Editing a nanobody against an Acinetobacter transcriptional regulator

The target is a helix-turn-helix transcriptional regulator from Acinetobacter.

Target sequence: MLRDTASLDISALLPPTQAIKPLRLKYKQVCELLNVSRDCLRKIMESDQSFPKPFKSGSSRQSAVYFDTEEIEVWYAKQKEKCRREQMRS

Starting nanobody, numbered sequentially rather than by an antibody scheme: QVQLVESGGGLVQAGGSLRLSCAASGISIDDYDMAWYRQDPGKQRALVARIGILGVISYDDSVKGRFTISRDNAKNTVHLQMNSLKPEDTAVYYCNARDVLTRVNYWGQGTQVTVSS

Folding the sequences together gives this model.
Amino acid sequence: MLRDTASLDISALLPPTQAIKPLRLKYKQVCELLNVSRDCLRKIMESDQSFPKPFKSGSSRQSAVYFDTEEIEVWYAKQKEKCRREQMRS
Amino acid sequence: QVQLVESGGGLVQAGGSLRLSCAASGISIDDYDMAWYRQDPGKQRALVARIGILGVISYDDSVKGRFTISRDNAKNTVHLQMNSLKPEDTAVYYCNARDVLTRVNYWGQGTQVTVSS
Repeated sequence: MLRDTASLDISALLPPTQAIKPLRLKYKQVCELLNVSRDCLRKIMESDQSFPKPFKSGSSRQSAVYFDTEEIEVWYAKQKEKCRREQMRS
Repeated sequence: QVQLVESGGGLVQAGGSLRLSCAASGISIDDYDMAWYRQDPGKQRALVARIGILGVISYDDSVKGRFTISRDNAKNTVHLQMNSLKPEDTAVYYCNARDVLTRVNYWGQGTQVTVSS
């Protein structure tokens, strides 16, 4: 069985490192991790096509909206790299 | 040149504590997922604790409530506070840095932790 250090599995049934806890983030949790207001996150999602797309657990308007934790971390890392390149040009 | 240097291992009696440290050079750890792994003789390395670039932490179930991972980006170090140690915690512990974008891994040389009963 191949163990990938890039993946985390926090389940007691699976010792591989494939799952990040939590695997899914609600809208509020993304705001907390990125330290932005709900309105700021909405604006980011509207203006940045590269921001991770959320998904719903169902088809109703009341269904919870989730984001993948790894996708959010990758997006954040890309934003930091972009910012550094812009500063080096000045 | 990237280098991870672990310290803080040693011999301790069951119920005791150790604090492992990992000093990084050649990288800025704020761009890396940092983790501690353990290795038993003849086995593959197993994740003990991980802390991501946004501060999301995960632990192996066997160490939850006893071990605490932390990162200090200003000092470029990662720590593993190991409390209530048990003989089964005996292993070589490795610091790991994983680049979130490239998925390249760097490893330290390991530090021995031995817990006597």

Every structure here, and every gain, loss or tie in binding, is computed rather than measured.

1. The edit I53N changes a residue in the binder's CDR2 loop that rests against target E73, Y76 and A77. What is the verdict? It is predicted to be very detrimental, and the starting design remains the parent. The mutant cannot be placed reliably on the target. A polar amide is probably a poor substitute for isoleucine against a tyrosine ring and an alanine methyl group.

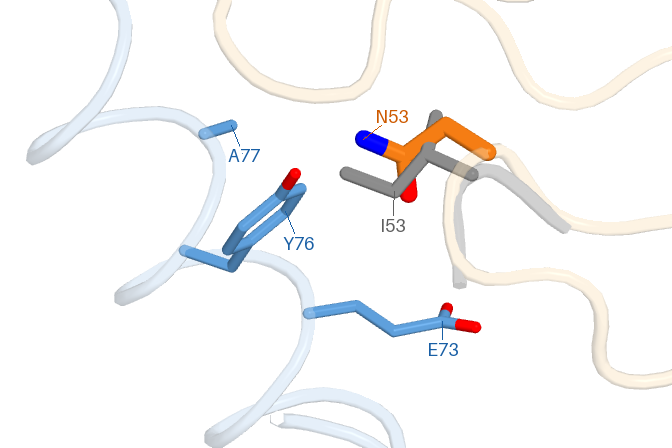
I53N overlaid on the parent's pose, with the old side chain gray, the new one orange, and target E73, Y76 and A77 blue. In every panel, a dashed line is a polar contact in that particular model; the discussion ignores those that don't recur across predictions.

2. Binder D30, in CDR1, forms salt bridges with target K80 and R84 and a backbone hydrogen bond to K80. Is it true that D30S would impair recognition? No, predicted recognition stays about steady, and the edit is not kept. The pose shifts, and serine retains only the hydrogen bond. The salt bridges seem dispensable, perhaps because binder D31 pairs with the same residues.

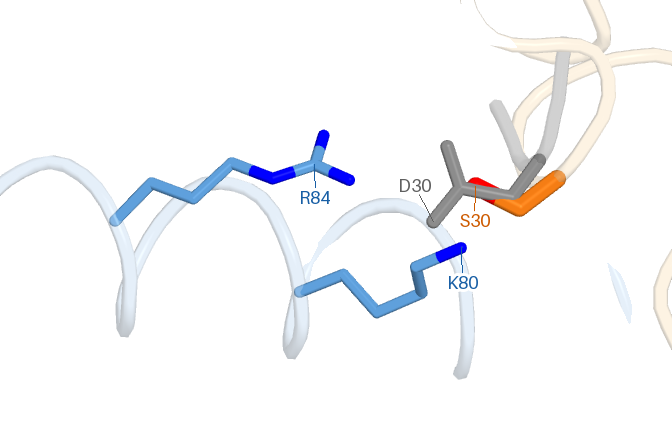
D30S beside target K80 and R84.

3. In CDR2, binder V56 touches target L33 and T69. True or false: the V56Y mutant would outperform the parent? False, it is predicted to underperform. Tyrosine meets target A19, K21, P22 and L33, but the binder moves and its I53 loses target Y76 and A77. Making room for the ring may cost more than the new contacts return.

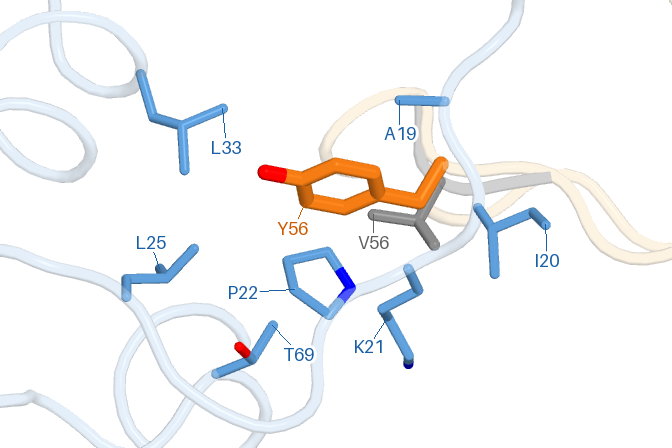
V56Y near target A19, K21, P22, L33 and T69, with the parent overlaid on the new pose.

4. Binder V100, in CDR3, sits against V74 and A77 on a target helix. Does V100Y make this a weaker binder? Yes, it is predicted to be far weaker. No dependable bound structure emerges. A spot that suits compact valine probably has too little room for tyrosine.

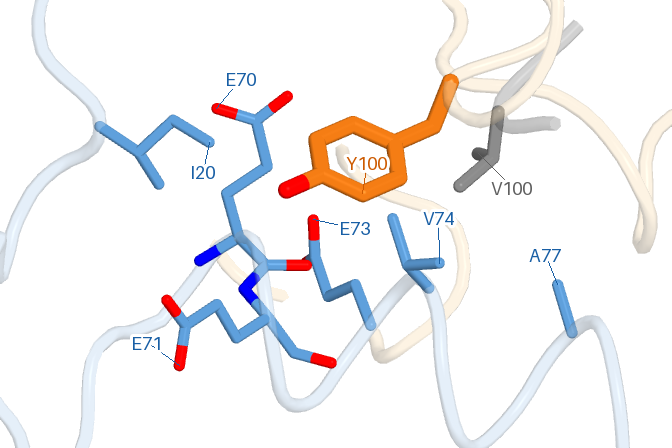
V100Y overlaid on the parent's pose, near target E73, V74 and A77.

5. This mutant combines G52A in CDR2 with R98V in CDR3. The glycine only grazes target E73, and the arginine only grazes target E70. Does the pair strengthen, weaken or preserve binding? It weakens it greatly, by this estimate. The mutant finds no convincing placement, and such faint original contacts do not explain why. Either edit might disturb the shape of a loop.

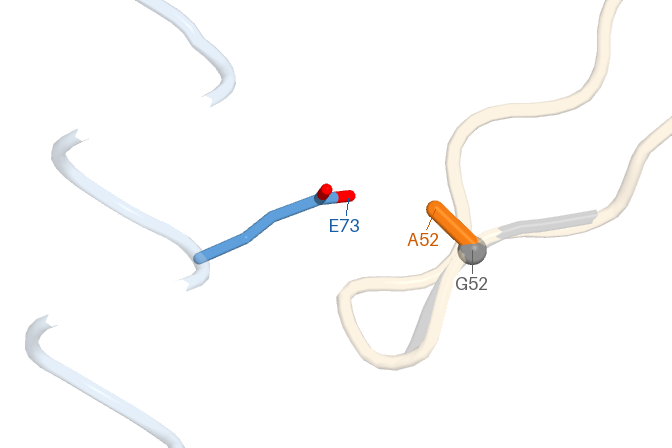
G52A overlaid on the parent's pose, beside target E73.

6. R50H and L54F both change CDR2. Binder R50 has no lasting target contact, while L54 nestles among target L34, I72, E73 and Y76. What is the verdict on the pair? The prediction is strongly detrimental, with no trustworthy pose. Phenylalanine may crowd the leucine's site, or R50 may support the binder's own structure; their effects cannot be separated.

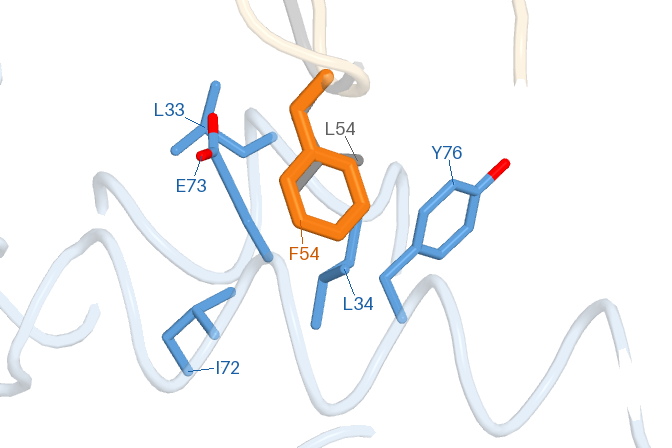
L54F overlaid on the parent's pose, among target L33, L34, I72, E73 and Y76.

7. I57V and S58M alter neighbors in CDR2, where I57 brushes target K21 and S58 lies against it. The pair would impair recognition: true? Not true; predicted recognition improves, and this mutant becomes the parent. In a shifted pose, V57 skims target I20 and K21, M58 skims K21, and binder L54 loses target I72. These contacts do not explain the gain, and neither edit can take sole credit.

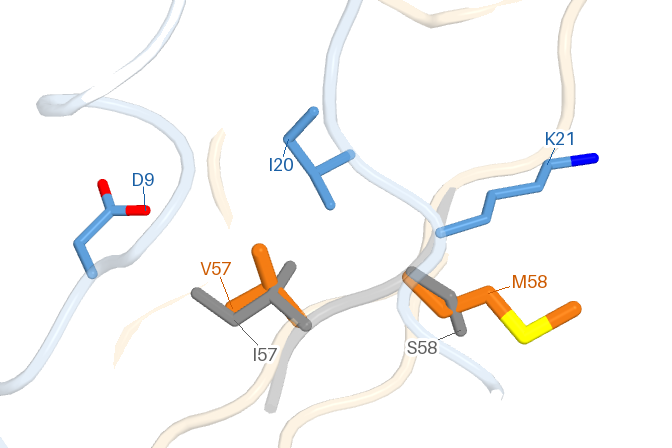
I57V and S58M near target D9, I20 and K21, with the earlier binder overlaid on the new pose.

8. Binder V56 still touches target L33 and T69. True or false: the V56L mutant would bind better than the parent? True, according to the prediction, and the edit is kept. Leucine contacts target A19, K21, P22 and L33. As the pose shifts, binder V57 settles against target Q18 and I20 and gains a backbone-to-backbone hydrogen bond with A19. Target E73 loses its contact with binder I53, but also its closeness to the like-charged binder D33. A closer fit to the target loop, perhaps with less repulsion, could explain the gain.

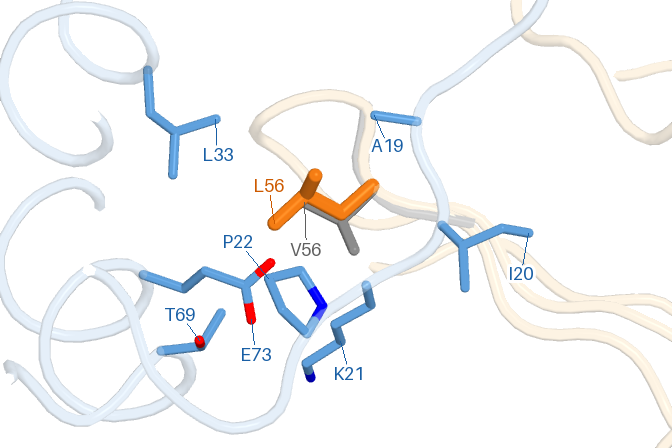
V56L near target A19, K21, P22, L33 and T69, with the earlier binder overlaid on the new pose.

9. In CDR3, binder L101 lies against target A77 and K78. Does L101Y weaken binding? Yes, predicted binding is far weaker. The mutant has no reliable pose, which suggests that a rigid aromatic ring fits this stretch of helix less well than leucine.

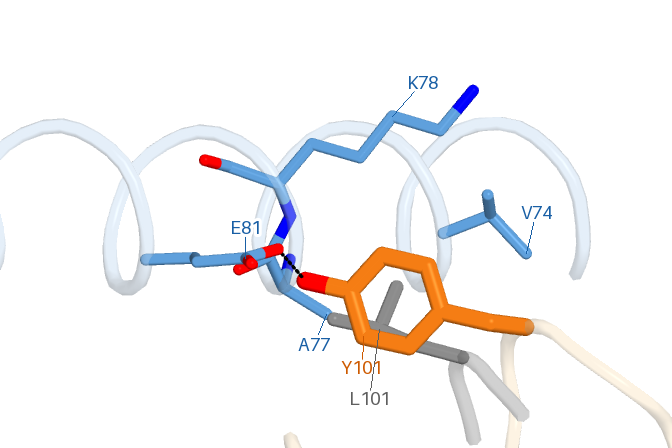
L101Y with target V74, A77, K78 and E81.

10. Binder I53 now touches target Y76 and A77. What is the best estimate for I53T: stronger, weaker or preserved binding? It is weaker, by this estimate. Threonine makes no stable target contact, and binder D30 loses its salt bridge to target K80. As with asparagine, the likely problem is too little nonpolar surface to cover this patch.

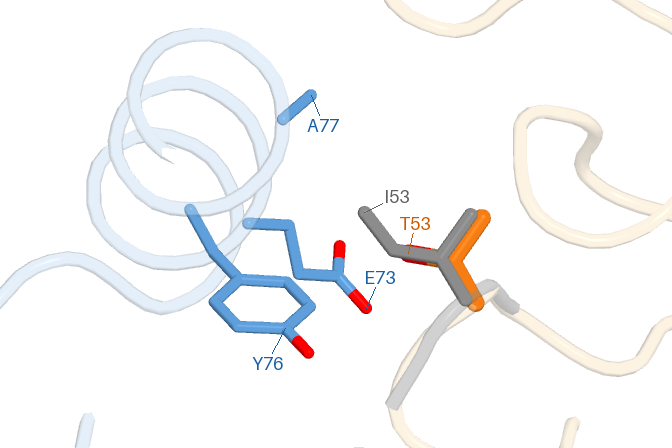
I53T with target E73, Y76 and A77.

11. Binder R103, in CDR3, forms a salt bridge with target E70 in the starting design but has no consistent contact in the parent. What is the verdict on R103I? It is predicted to be neutral, and the parent stays. Isoleucine finds no steady partner either, so this position seems to contribute little in the current pose.

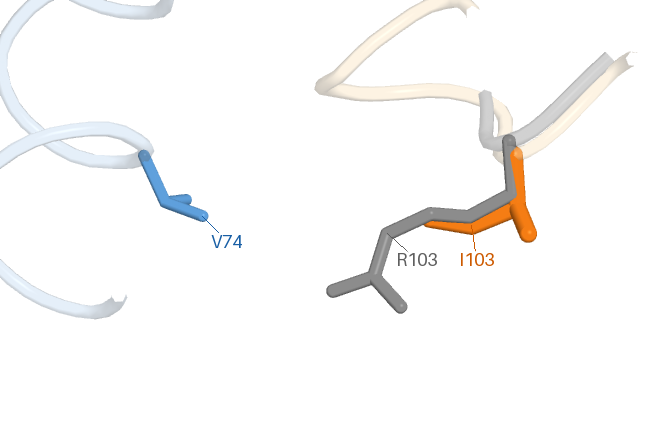
R103I near target V74.

12. Binder D30 has its salt bridges to target K80 and R84 and its backbone hydrogen bond to K80. Is it true that D30E would impair recognition? No, recognition is expected to stay about level, and the edit is left out. The longer glutamate keeps the hydrogen bond and the R84 bridge but loses the K80 bridge. Together with D30S, this suggests that the exact side chain matters little here.

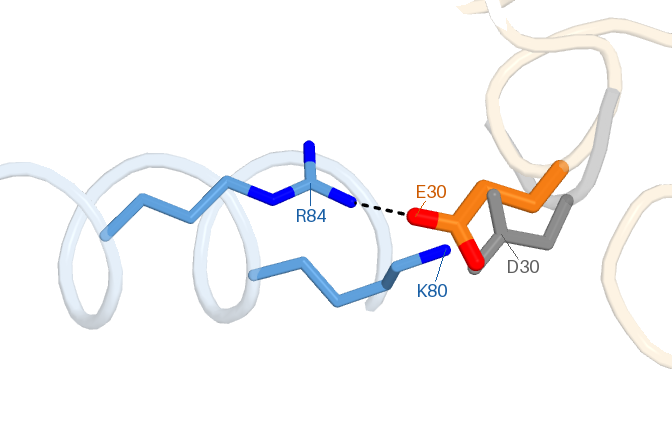
D30E beside target K80 and R84.

13. Binder L56 fits against target A19, K21, P22 and L33. True or false: the L56F mutant would outperform the parent? False, its modelled binding is weaker. Phenylalanine keeps those partners and adds target L25 and T69, but binder L54 loses target L33. As with tyrosine, a ring here seems to gain contacts at a neighbor's expense.

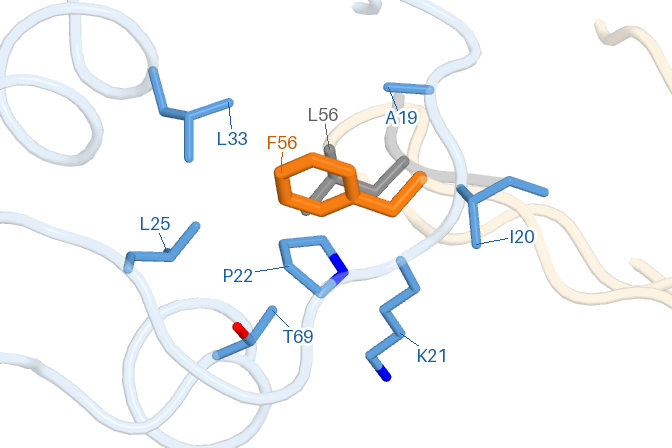
L56F among target A19, K21, P22, L25, L33 and T69.

14. In the parent, binder M58 leans on target K21. Does M58T make this a weaker binder? No, it is predicted to make a stronger one, and the mutant becomes the parent. Threonine only brushes K21, so direct contacts do not account for the gain. Its beta-branched side chain may favor an extended backbone beside the target loop.

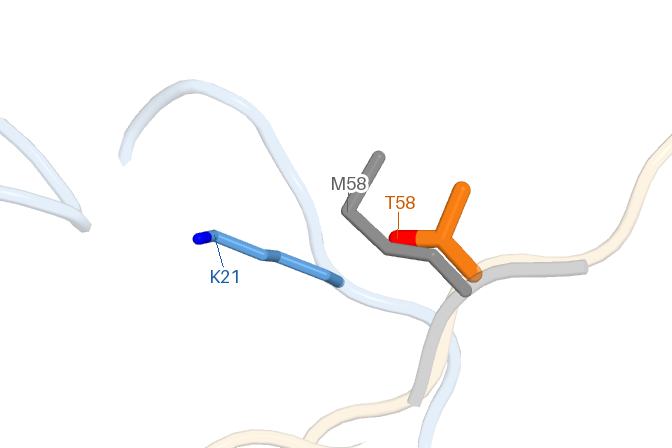
M58T beside target K21.

15. This mutant joins I53N and L101Y. Binder I53 touches target Y76 and A77, and binder L101 touches target A77 and K78. Would the combination strengthen, weaken or preserve binding? By this estimate it weakens it severely, leaving no credible pose. Each edit is also harmful alone in an earlier parent, so both probably disrupt packing on the target helix.

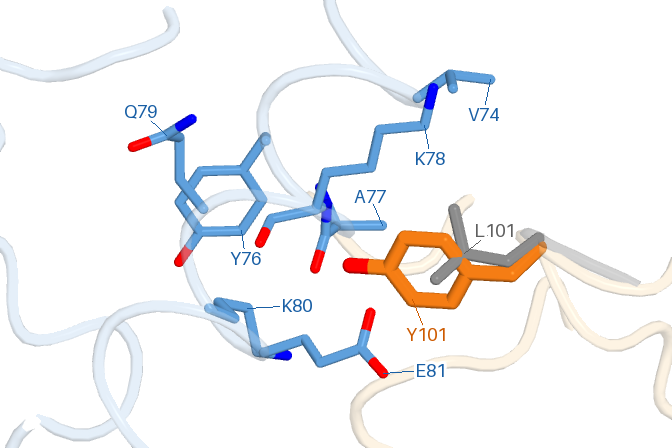
L101Y from the double mutant, overlaid on the parent's pose near target V74, A77, K78 and E81.

16. L101Y now comes alone, in the parent carrying T58, where L101 rests on target A77 and K78. What is the verdict here? It is predicted to be very detrimental, and the parent stands. Tyrosine keeps K78 but loses A77, supporting the idea that the ring cannot reproduce leucine's close fit.

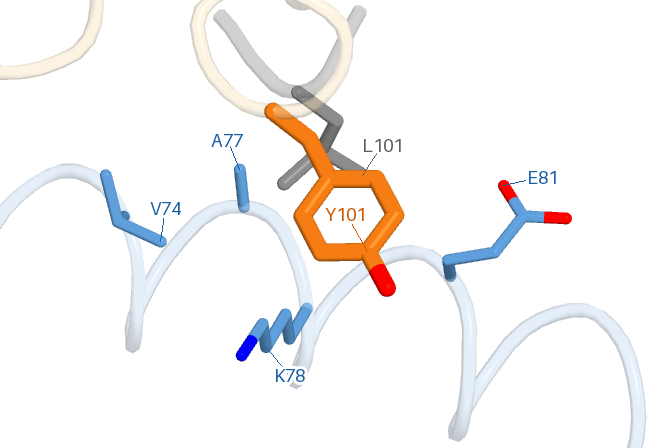
L101Y near target V74, A77, K78 and E81.

The best design overall is mutant 14, which differs from the start by V56L, I57V and S58T. Its predicted binding is far better than the starting design's, though confidence in its modelled interface is only moderate.

Final sequence: QVQLVESGGGLVQAGGSLRLSCAASGISIDDYDMAWYRQDPGKQRALVARIGILGLVTYDDSVKGRFTISRDNAKNTVHLQMNSLKPEDTAVYYCNARDVLTRVNYWGQGTQVTVSS

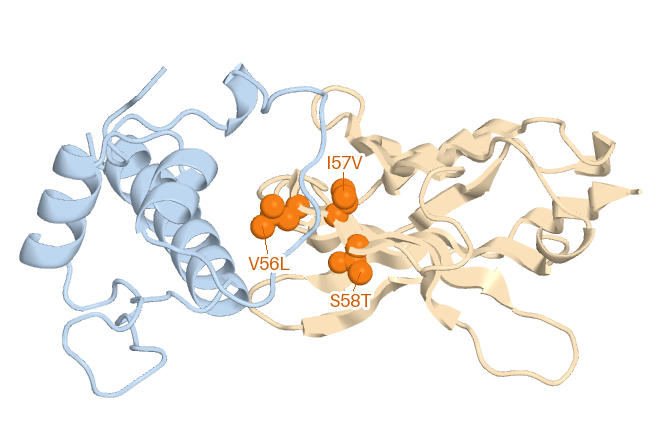
The final complex, with the target pale blue, the binder pale orange, and side chains that differ from the start as orange spheres.

The predictions favor a binder that covers the target helix from E73 to K78 with aliphatic side chains: I53 and L54 from CDR2, and V100 and L101 from CDR3. Beside the target loop from Q18 to P22, they favor leucine at binder position 56 and threonine at 58. Between these, V57 touches target Q18 and I20 and pairs its backbone with those of A19 and K21. Binder Y59 adds packing on target I20, and framework I69 a backbone hydrogen bond to target Q18.

The acidic binder residues D30 and D31 meet target K80 and R84, although position 30 also tolerates serine or glutamate, and position 103 accepts isoleucine in place of arginine. The predictions argue against small polar residues at binder position 53, aromatic rings at 56, and tyrosine at 100 or 101. Binder R50, G52, L54 and R98 are safest left alone, though the evidence for them comes only from paired edits.